Scientist: The target is the molybdopterin synthase sulfur carrier subunit from Chloroflexota: MAIVFVPYALRKYCEDKNIVEISGKTLGELIDNLESRYPGTKAHLLEEGSIKPGVAAVVNHTTTRKGLLEKIDDDSEIHFINAVSGGSI

The starting nanobody, numbered sequentially along its chain, is: QVQLVESGGGLVQAGGSLRLSCAASESAFSSYAMGWFRQAPGPEREFVATISPSGGNTYYRNSVKGRFTISRDNAKNTVYLQMNNMKPEDTAVYYCAAEEVPPSLPFSTEYYWGQGTQVTVSS

Modelled complex:
């Protein structure tokens, strides 16, 4: 299972957990499984079948280039961040 | 602003045990989710364990489940990592982390970090 770091904005949908373990072979499958386990989460991450404008997905410290097709492995660390967040802005 | 100081690192033989401690300078320590991360030479810092502010919820990286236990003592402003049945792959600098809440942006996960403590597991 991948390790999903729950952004603060989504904690109310995830039983106030800061980390959840979610299965998935791709980022898209992982987000669908996240929604199944914690209803209400997907609507904050996706818009019209893609990652929402202003949200970036980070898989193992790298912002995804393949979007929802990005491969996910066991112990992958998954973050959802603001697209403008970072130390050099 | 939270300052974190790790201790308890050192050299241990494979199969051995160590207990890491992290003392916090913040009187509101009980409001922070706390965690341990580690960084081996070359790879990026990886998640090890986390504990909720109350201590009621804990999560572990799969490779350490059943061997490592995170705990906290809110009266002492301290978080612990008990590491048992240690393996050479556990060799890393271990960092204590406190989650900053609220974050600067709604889709952020931001941490205060300690300086790290070296753990070396000999074969």
């Amino acid at each position: 299972m991948a390790i999903v770091f729950v952004p603060y904005a989504l904690r109310k949908y995830c039983e106030d957990k800061n980390i959840v373990e979610i299965s998935g072979k791709t980022l898209g499958e992982l987000i669908d499984n996240l929604e199944s386990r914690y209803p209400g989460t997907k609507a904050h991450l996706l818009e019209e079948g893609s990652i929402k404008p202003g949200v970036a997905a980070v898989v193992n410290h790298t912002t995804t280039r393949k979007g929802l097709l990005e491969k996910i492995d066991d112990d992958s660390e998954i973050h959802f961040i603001n697209a403008v967040s970072g130390g050099s802005i | 602003q939270v300052q974190l100081v790790e201790s308890g690192g050192g050299l241990v033989q494979a199969g051995g045990s160590l207990r890491l401690s992290c003392a916090a300078s913040e009187s509101a320590f009980s409001s922070y989710a706390m965690g341990w991360f580690r960084q081996a030479p070359g790879p990026e810092r990886e998640f090890v364990a986390t504990i909720s502010p109350s201590g009621g919820n804990t999560y572990y990286r799969n490779s350490v489940k059943g061997r490592f236990t995170i705990s906290r003592d809110n009266a002492k402003n301290t978080v612990y990592l008990q590491m048992n049945n240690m393996k050479p792959e556990d060799t890393a600098v271990y960092y204590c982390a406190a989650e900053e809440v609220p974050p600067s942006l709604p889709f952020s996960t931001e941490y205060y970090w300690g300086q790290g403590t070296q753990v070396t597991v000999s074969s």

Colleague: All structures and outcomes here are computed predictions, untested by experiment.

Scientist: What does E99I, in the binder's CDR3, do?

Colleague: Computed binding goes down. Glu99 forms a salt bridge with the target's Arg11, and with isoleucine there is no reliable pose. Losing that charge pair probably costs this design, so the starting sequence remains the working design.

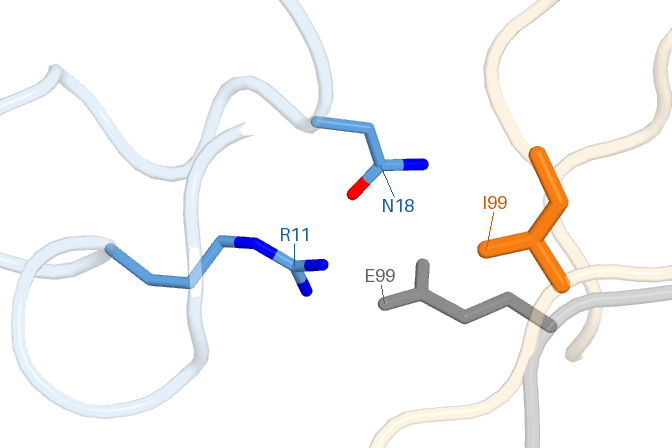
E99I is shown with the old side chain gray, the new one orange, and target residues Arg11 and Asn18 blue. In every panel, a dashed line is a polar contact in that particular model; a bond that most other predictions lack is treated as absent in the text.

Scientist: What about P106Y with F107S, in the same loop?

Colleague: Computed binding goes down sharply. The binder's Pro106 makes a backbone hydrogen bond with target Ala9, while its Phe107 lies against a largely nonpolar target patch including Pro7, Val55, Phe80 and Ile81. The variant cannot be placed with confidence. Serine is probably too small and polar for that patch, though the two mutations cannot be judged separately.

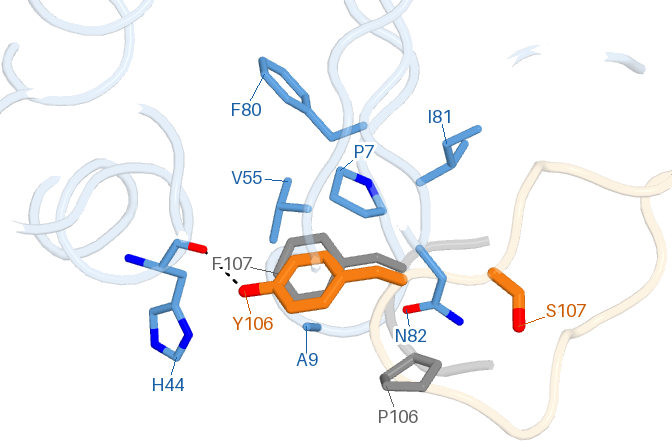
P106Y and F107S are shown with target residues including Pro7, Ala9, Phe80 and Asn82.

Scientist: And E99R?

Colleague: It sends computed binding far down, leaving no dependable pose. The acid that pairs with target Arg11 becomes another positive charge, so attraction plausibly turns into repulsion.

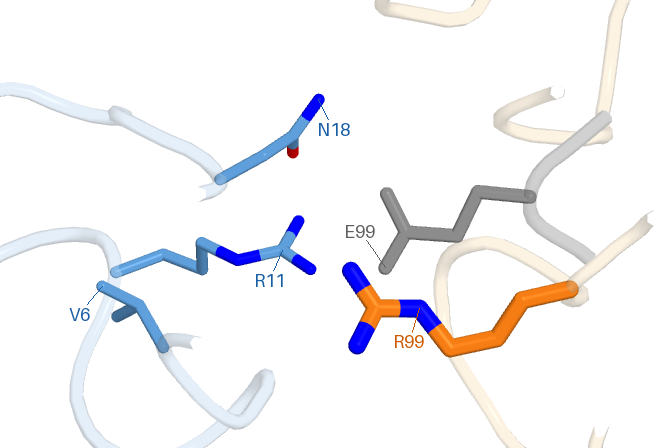
E99R is shown with target Val6, Arg11 and Asn18.

Scientist: How does T50E in CDR2 fare together with V101S in CDR3?

Colleague: Computed binding goes up, and both mutations enter the working design. Glu50 keeps threonine's contact with target Ile19 but loses its hydrogen bond to Asn18. Val101 rests on target Tyr8, whereas Ser101 has no steady partner here.

The gains appear elsewhere, as hydrogen bonds from binder Asn62, Ser63 and Glu99 to target Met1, Asp75 and Asn18, respectively. The nanobody may be settling differently, but neither mutation can take the credit alone.

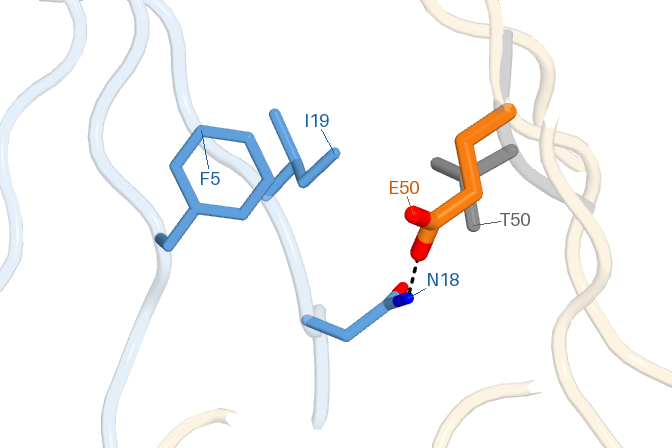
T50E is shown with target Phe5, Asn18 and Ile19.

Scientist: What happens with P103V and Y111R, both in CDR3?

Colleague: Computed binding goes down a long way. In the working design, Pro103 leans on target Tyr8, and Tyr111 grazes target Phe5. The variant has no trustworthy pose. Loosening the loop or placing a charge near an aromatic surface could each be responsible.

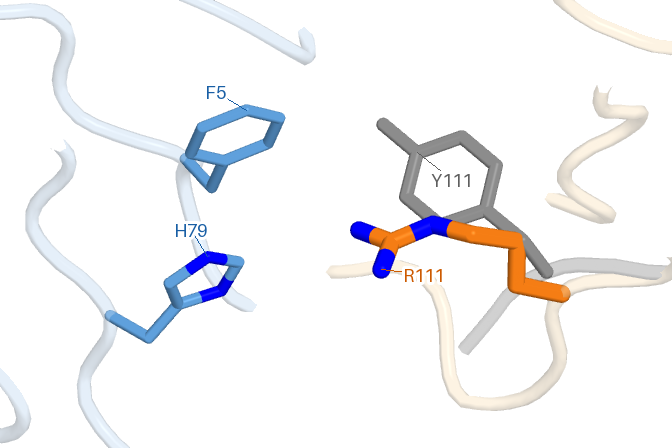
Y111R is shown near target Phe5 and His79, with the variant laid onto the earlier design's pose.

Scientist: What does E99I do in the current working design?

Colleague: This time computed binding goes up, so it is kept. Glu99's salt bridge to target Arg11 and hydrogen bond to Asn18 disappear, and Ile99 makes no lasting contact. Binder Tyr59 now touches target Asn18 and bonds to its backbone, and binder Pro106 settles against target Ala9, although some CDR3 contacts with target Asn82 are lost.

The same mutation has the opposite effect once T50E and V101S are present. Perhaps Glu50 makes another acid unnecessary, but the contacts do not establish that.

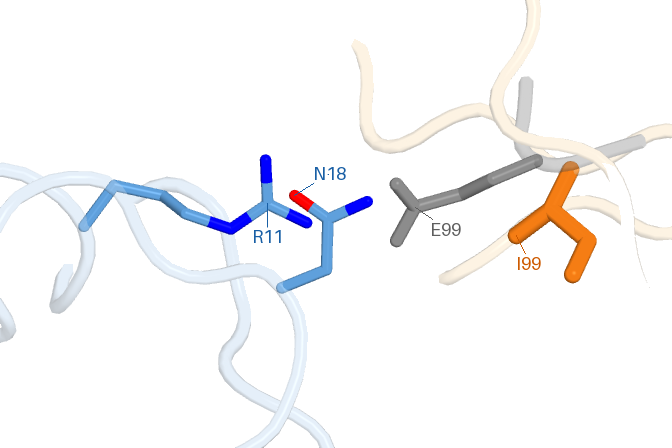
E99I is shown with target Arg11 and Asn18.

Scientist: How about F107D?

Colleague: Computed binding goes down steeply, and no convincing pose emerges. The binder's Phe107 covers target Pro7, Ala9, Val55, Phe80, Ile81 and Asn82. Aspartate removes the ring and brings a charge that is probably costly to bury against so much nonpolar surface.

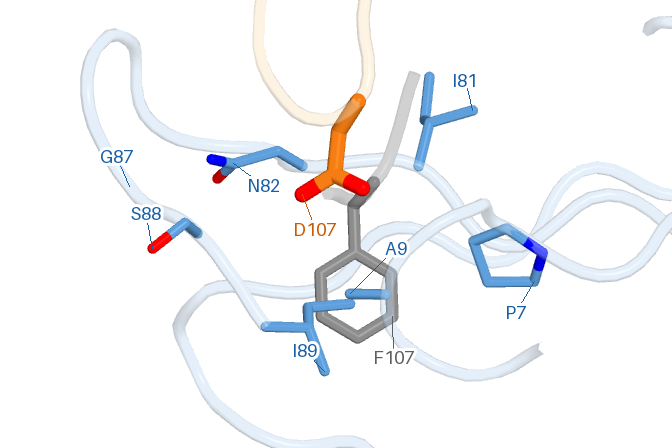
F107D is shown with target residues including Pro7, Ala9, Ile81 and Asn82.

Scientist: And P106S, next door?

Colleague: Computed binding goes far down. Pro106 has backbone hydrogen bonds with target Tyr8 and Ala9 and also nestles against Ala9. Serine keeps only the bond to Ala9. Binder Pro103 also lets go of target Tyr8, and binder Tyr59 of target Asn18. Proline's ring restricts the backbone, so it may hold CDR3 in a shape that supports the wider interface.

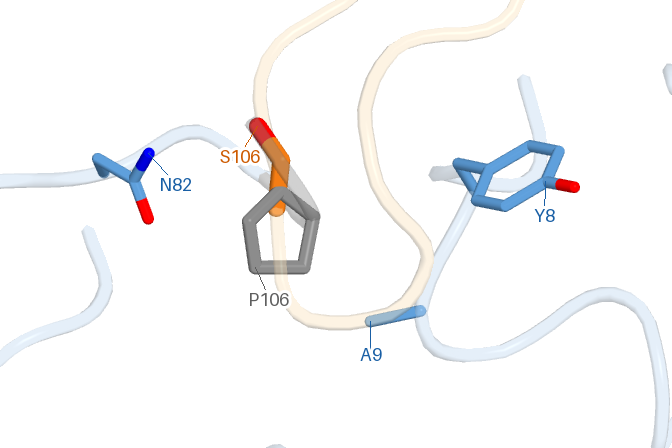
P106S is shown with target Tyr8, Ala9 and Asn82.

Scientist: What comes of pairing P53K in CDR2 with F107T?

Colleague: The pair drives computed binding down heavily, with no reliable placement on the target. Pro53 only brushes target Asn18, whereas Phe107 covers the nonpolar patch. Losing the ring would fit the serine and aspartate results, but the new lysine may contribute too.

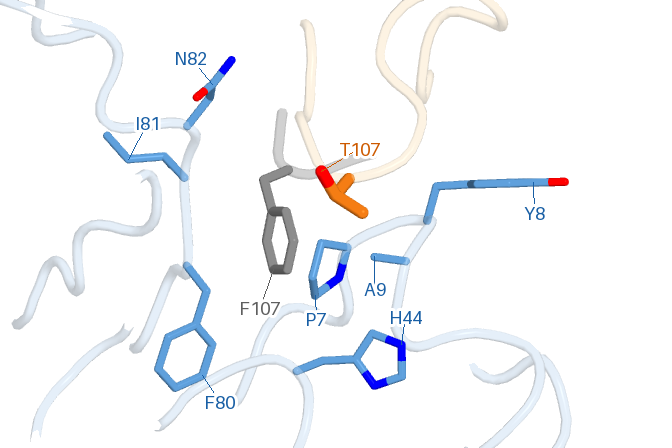
F107T is shown on the earlier design's pose, with target residues including Pro7, Ala9, Phe80 and Ile81.

Scientist: What about F107Y?

Colleague: Computed binding goes up, and Tyr107 joins the working design. It keeps most of phenylalanine's contacts, gives up target Pro7, and reaches His44 and Leu45, with a hydrogen bond to the backbone of His44. Binder Ser101 now meets target Pro7 and Tyr8, and binder Leu105 regains target Asn82, while binder Asn62 loses its bond to target Met1. Tyrosine seems to suit this site by preserving the ring and adding a hydroxyl where a polar partner is available.

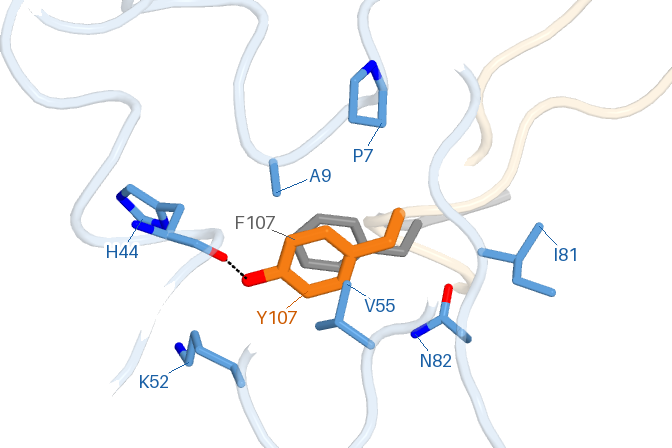
F107Y is shown with target residues including Ala9, His44, Val55 and Asn82.

Scientist: What does T109I do, further along CDR3?

Colleague: It takes computed binding up and is carried forward. Thr109 only skims target His79 and Phe80, whereas Ile109 sits against target Phe5. A larger nonpolar side chain plausibly matches that aromatic ring better. Elsewhere, binder Tyr59 gains contact with target Lys17, and binder Ser101 loses target Pro7.

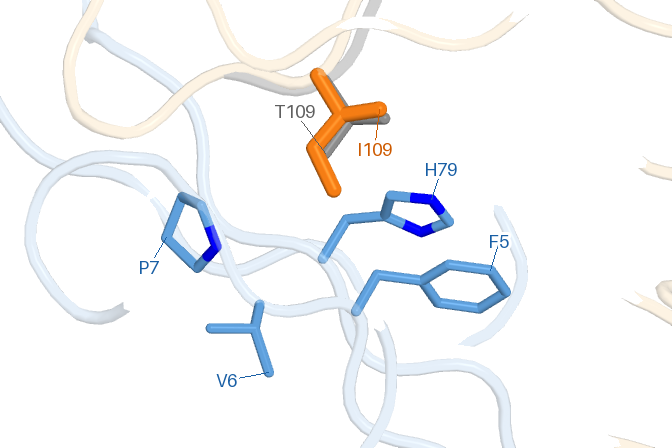
T109I is shown with target Phe5, Val6, Pro7 and His79.

Scientist: And S52N, in CDR2?

Colleague: Computed binding is essentially unchanged. Serine and asparagine both make only glancing contact with target Asn18, so the longer polar side chain appears to add nothing. The working design keeps Ser52.

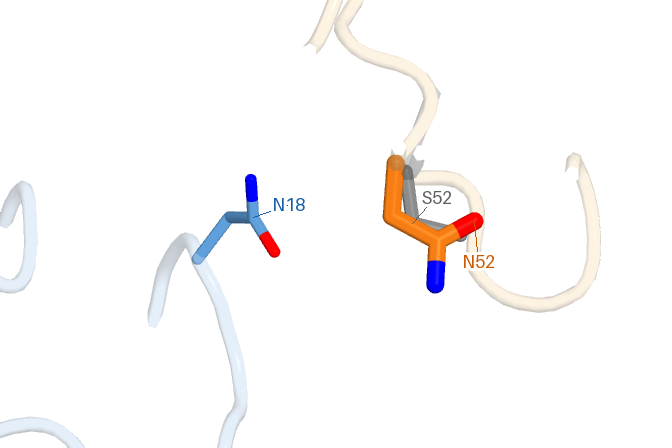
S52N is shown with target Asn18.

Scientist: How does I109L compare?

Colleague: Computed binding goes down sharply. Leucine still touches target Phe5, but nearby contacts change. Binder Tyr107 loses target Leu45 and trades its backbone hydrogen bond to Asn82 for one to Ile81, while binder Leu105 leaves target Asn82. Isoleucine branches closer to the backbone than leucine does, which may help position the loop. Being nonpolar is apparently not enough.

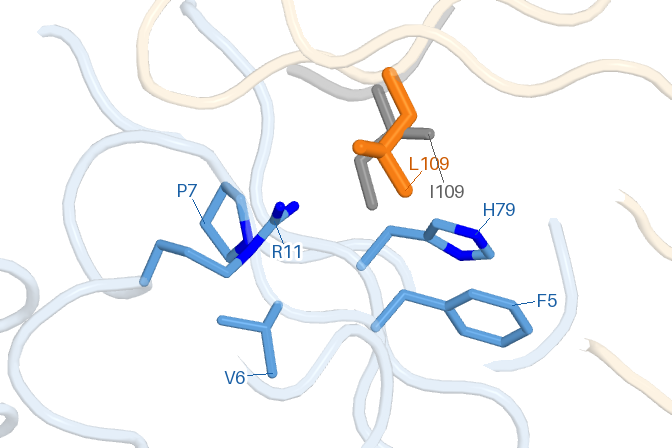
I109L is shown with target Phe5, Val6, Pro7, Arg11 and His79.

Scientist: What about A33S in CDR1 together with Y111Q?

Colleague: Computed binding goes a long way down, and the pose becomes uncertain. Ala33 hardly reaches target Asn18, but in the working design Tyr111 now rests against target His79 and hydrogen bonds to it. Losing tyrosine is the likelier cause, although this pair does not isolate it.

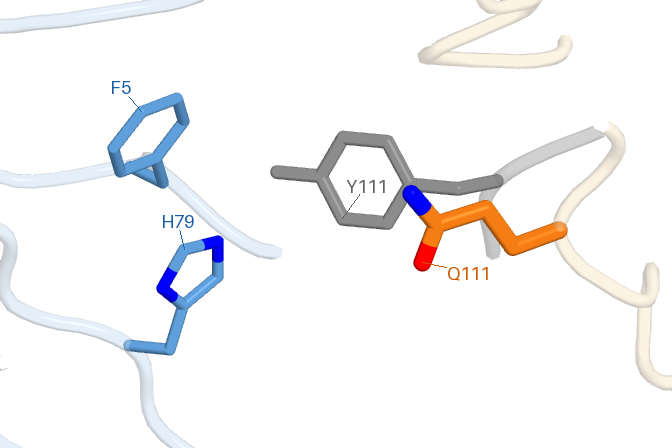
Y111Q is shown on the earlier design's pose, beside target Phe5 and His79.

Scientist: And Y111F by itself?

Colleague: Computed binding again goes down steeply, with no dependable pose. Phenylalanine keeps the ring and lacks only the hydroxyl, which suggests that the hydrogen bond to target His79 matters.

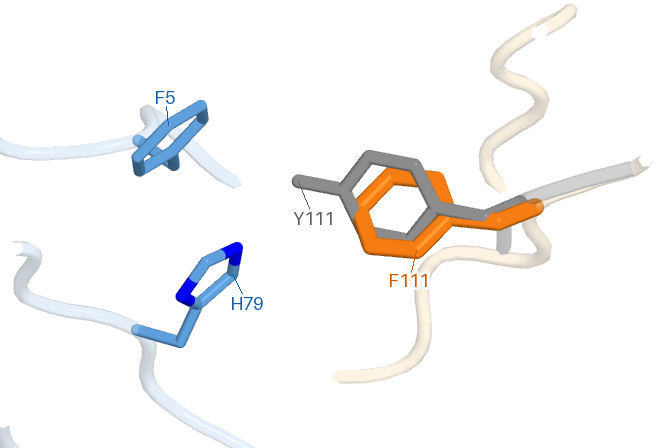
Y111F is shown on the earlier design's pose, beside target Phe5 and His79.

Scientist: What happens with S101V, which restores the starting residue?

Colleague: Computed binding goes far down, and the variant cannot be placed reliably. By now Ser101 both touches target Tyr8 and hydrogen bonds to Arg11. Valine contacts Tyr8 in the starting design, but its side chain cannot make that bond. With Glu99 gone, serine may have become an important partner for the arginine.

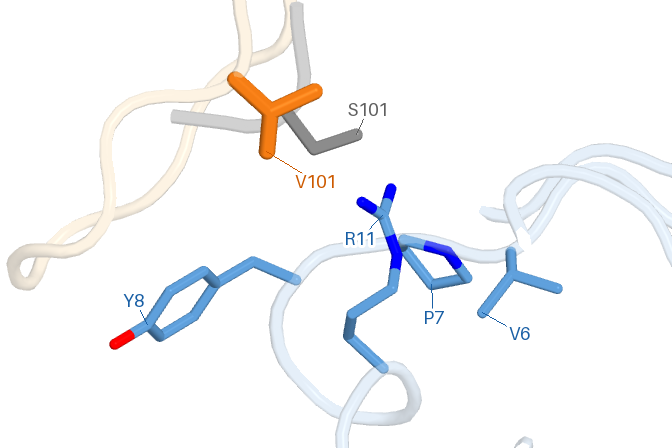
S101V is shown on the earlier design's pose, with target Val6, Pro7, Tyr8 and Arg11.

Scientist: Which design comes out best overall?

Colleague: The one carrying T50E, E99I, V101S, F107Y and T109I. Its computed binding is far above the start's, and its interface is predicted with confidence.

Its sequence is: QVQLVESGGGLVQAGGSLRLSCAASESAFSSYAMGWFRQAPGPEREFVAEISPSGGNTYYRNSVKGRFTISRDNAKNTVYLQMNNMKPEDTAVYYCAAIESPPSLPYSIEYYWGQGTQVTVSS

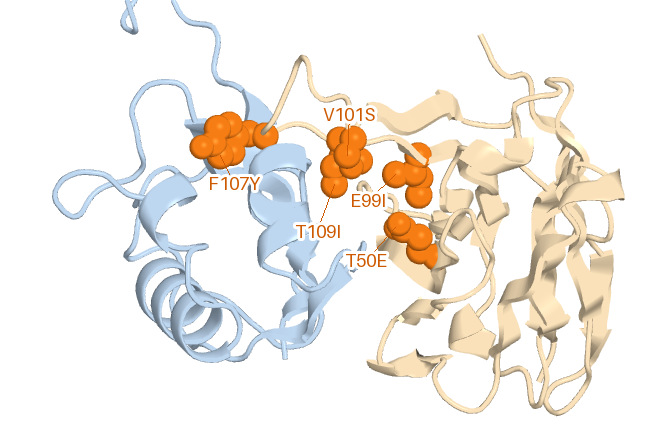
The whole final complex is shown with the target pale blue, the binder pale orange, and side chains that differ from the start as orange spheres.

Scientist: So what does this target want from a binder?

Colleague: The predictions favor an aromatic residue at binder position 107, preferably tyrosine, covering the target's Ala9, Val55, Phe80 and Ile81 and bonding to the His44 backbone. Around it, they favor Pro106 for backbone pairing with target Tyr8 and Ala9, isoleucine at 109 against target Phe5, and tyrosine at 111 for target His79. Small, polar Ser101 serves target Arg11, and Ile99 helps only in the design that already has Glu50 and Ser101.

Other modelled contacts are never varied. Binder Ser108 bonds to target Asn82, binder Phe47 and Tyr59 lie against target Ile19, and binder Arg61 and Lys65 form salt bridges with target Glu77 and Glu21.

The predictions disfavor small polar or charged residues at 107, arginine at 99 and serine at 106. They also warn against assuming that a modest swap is safe: leucine at 109, phenylalanine at 111 and a return to valine at 101 each cost a great deal of computed binding.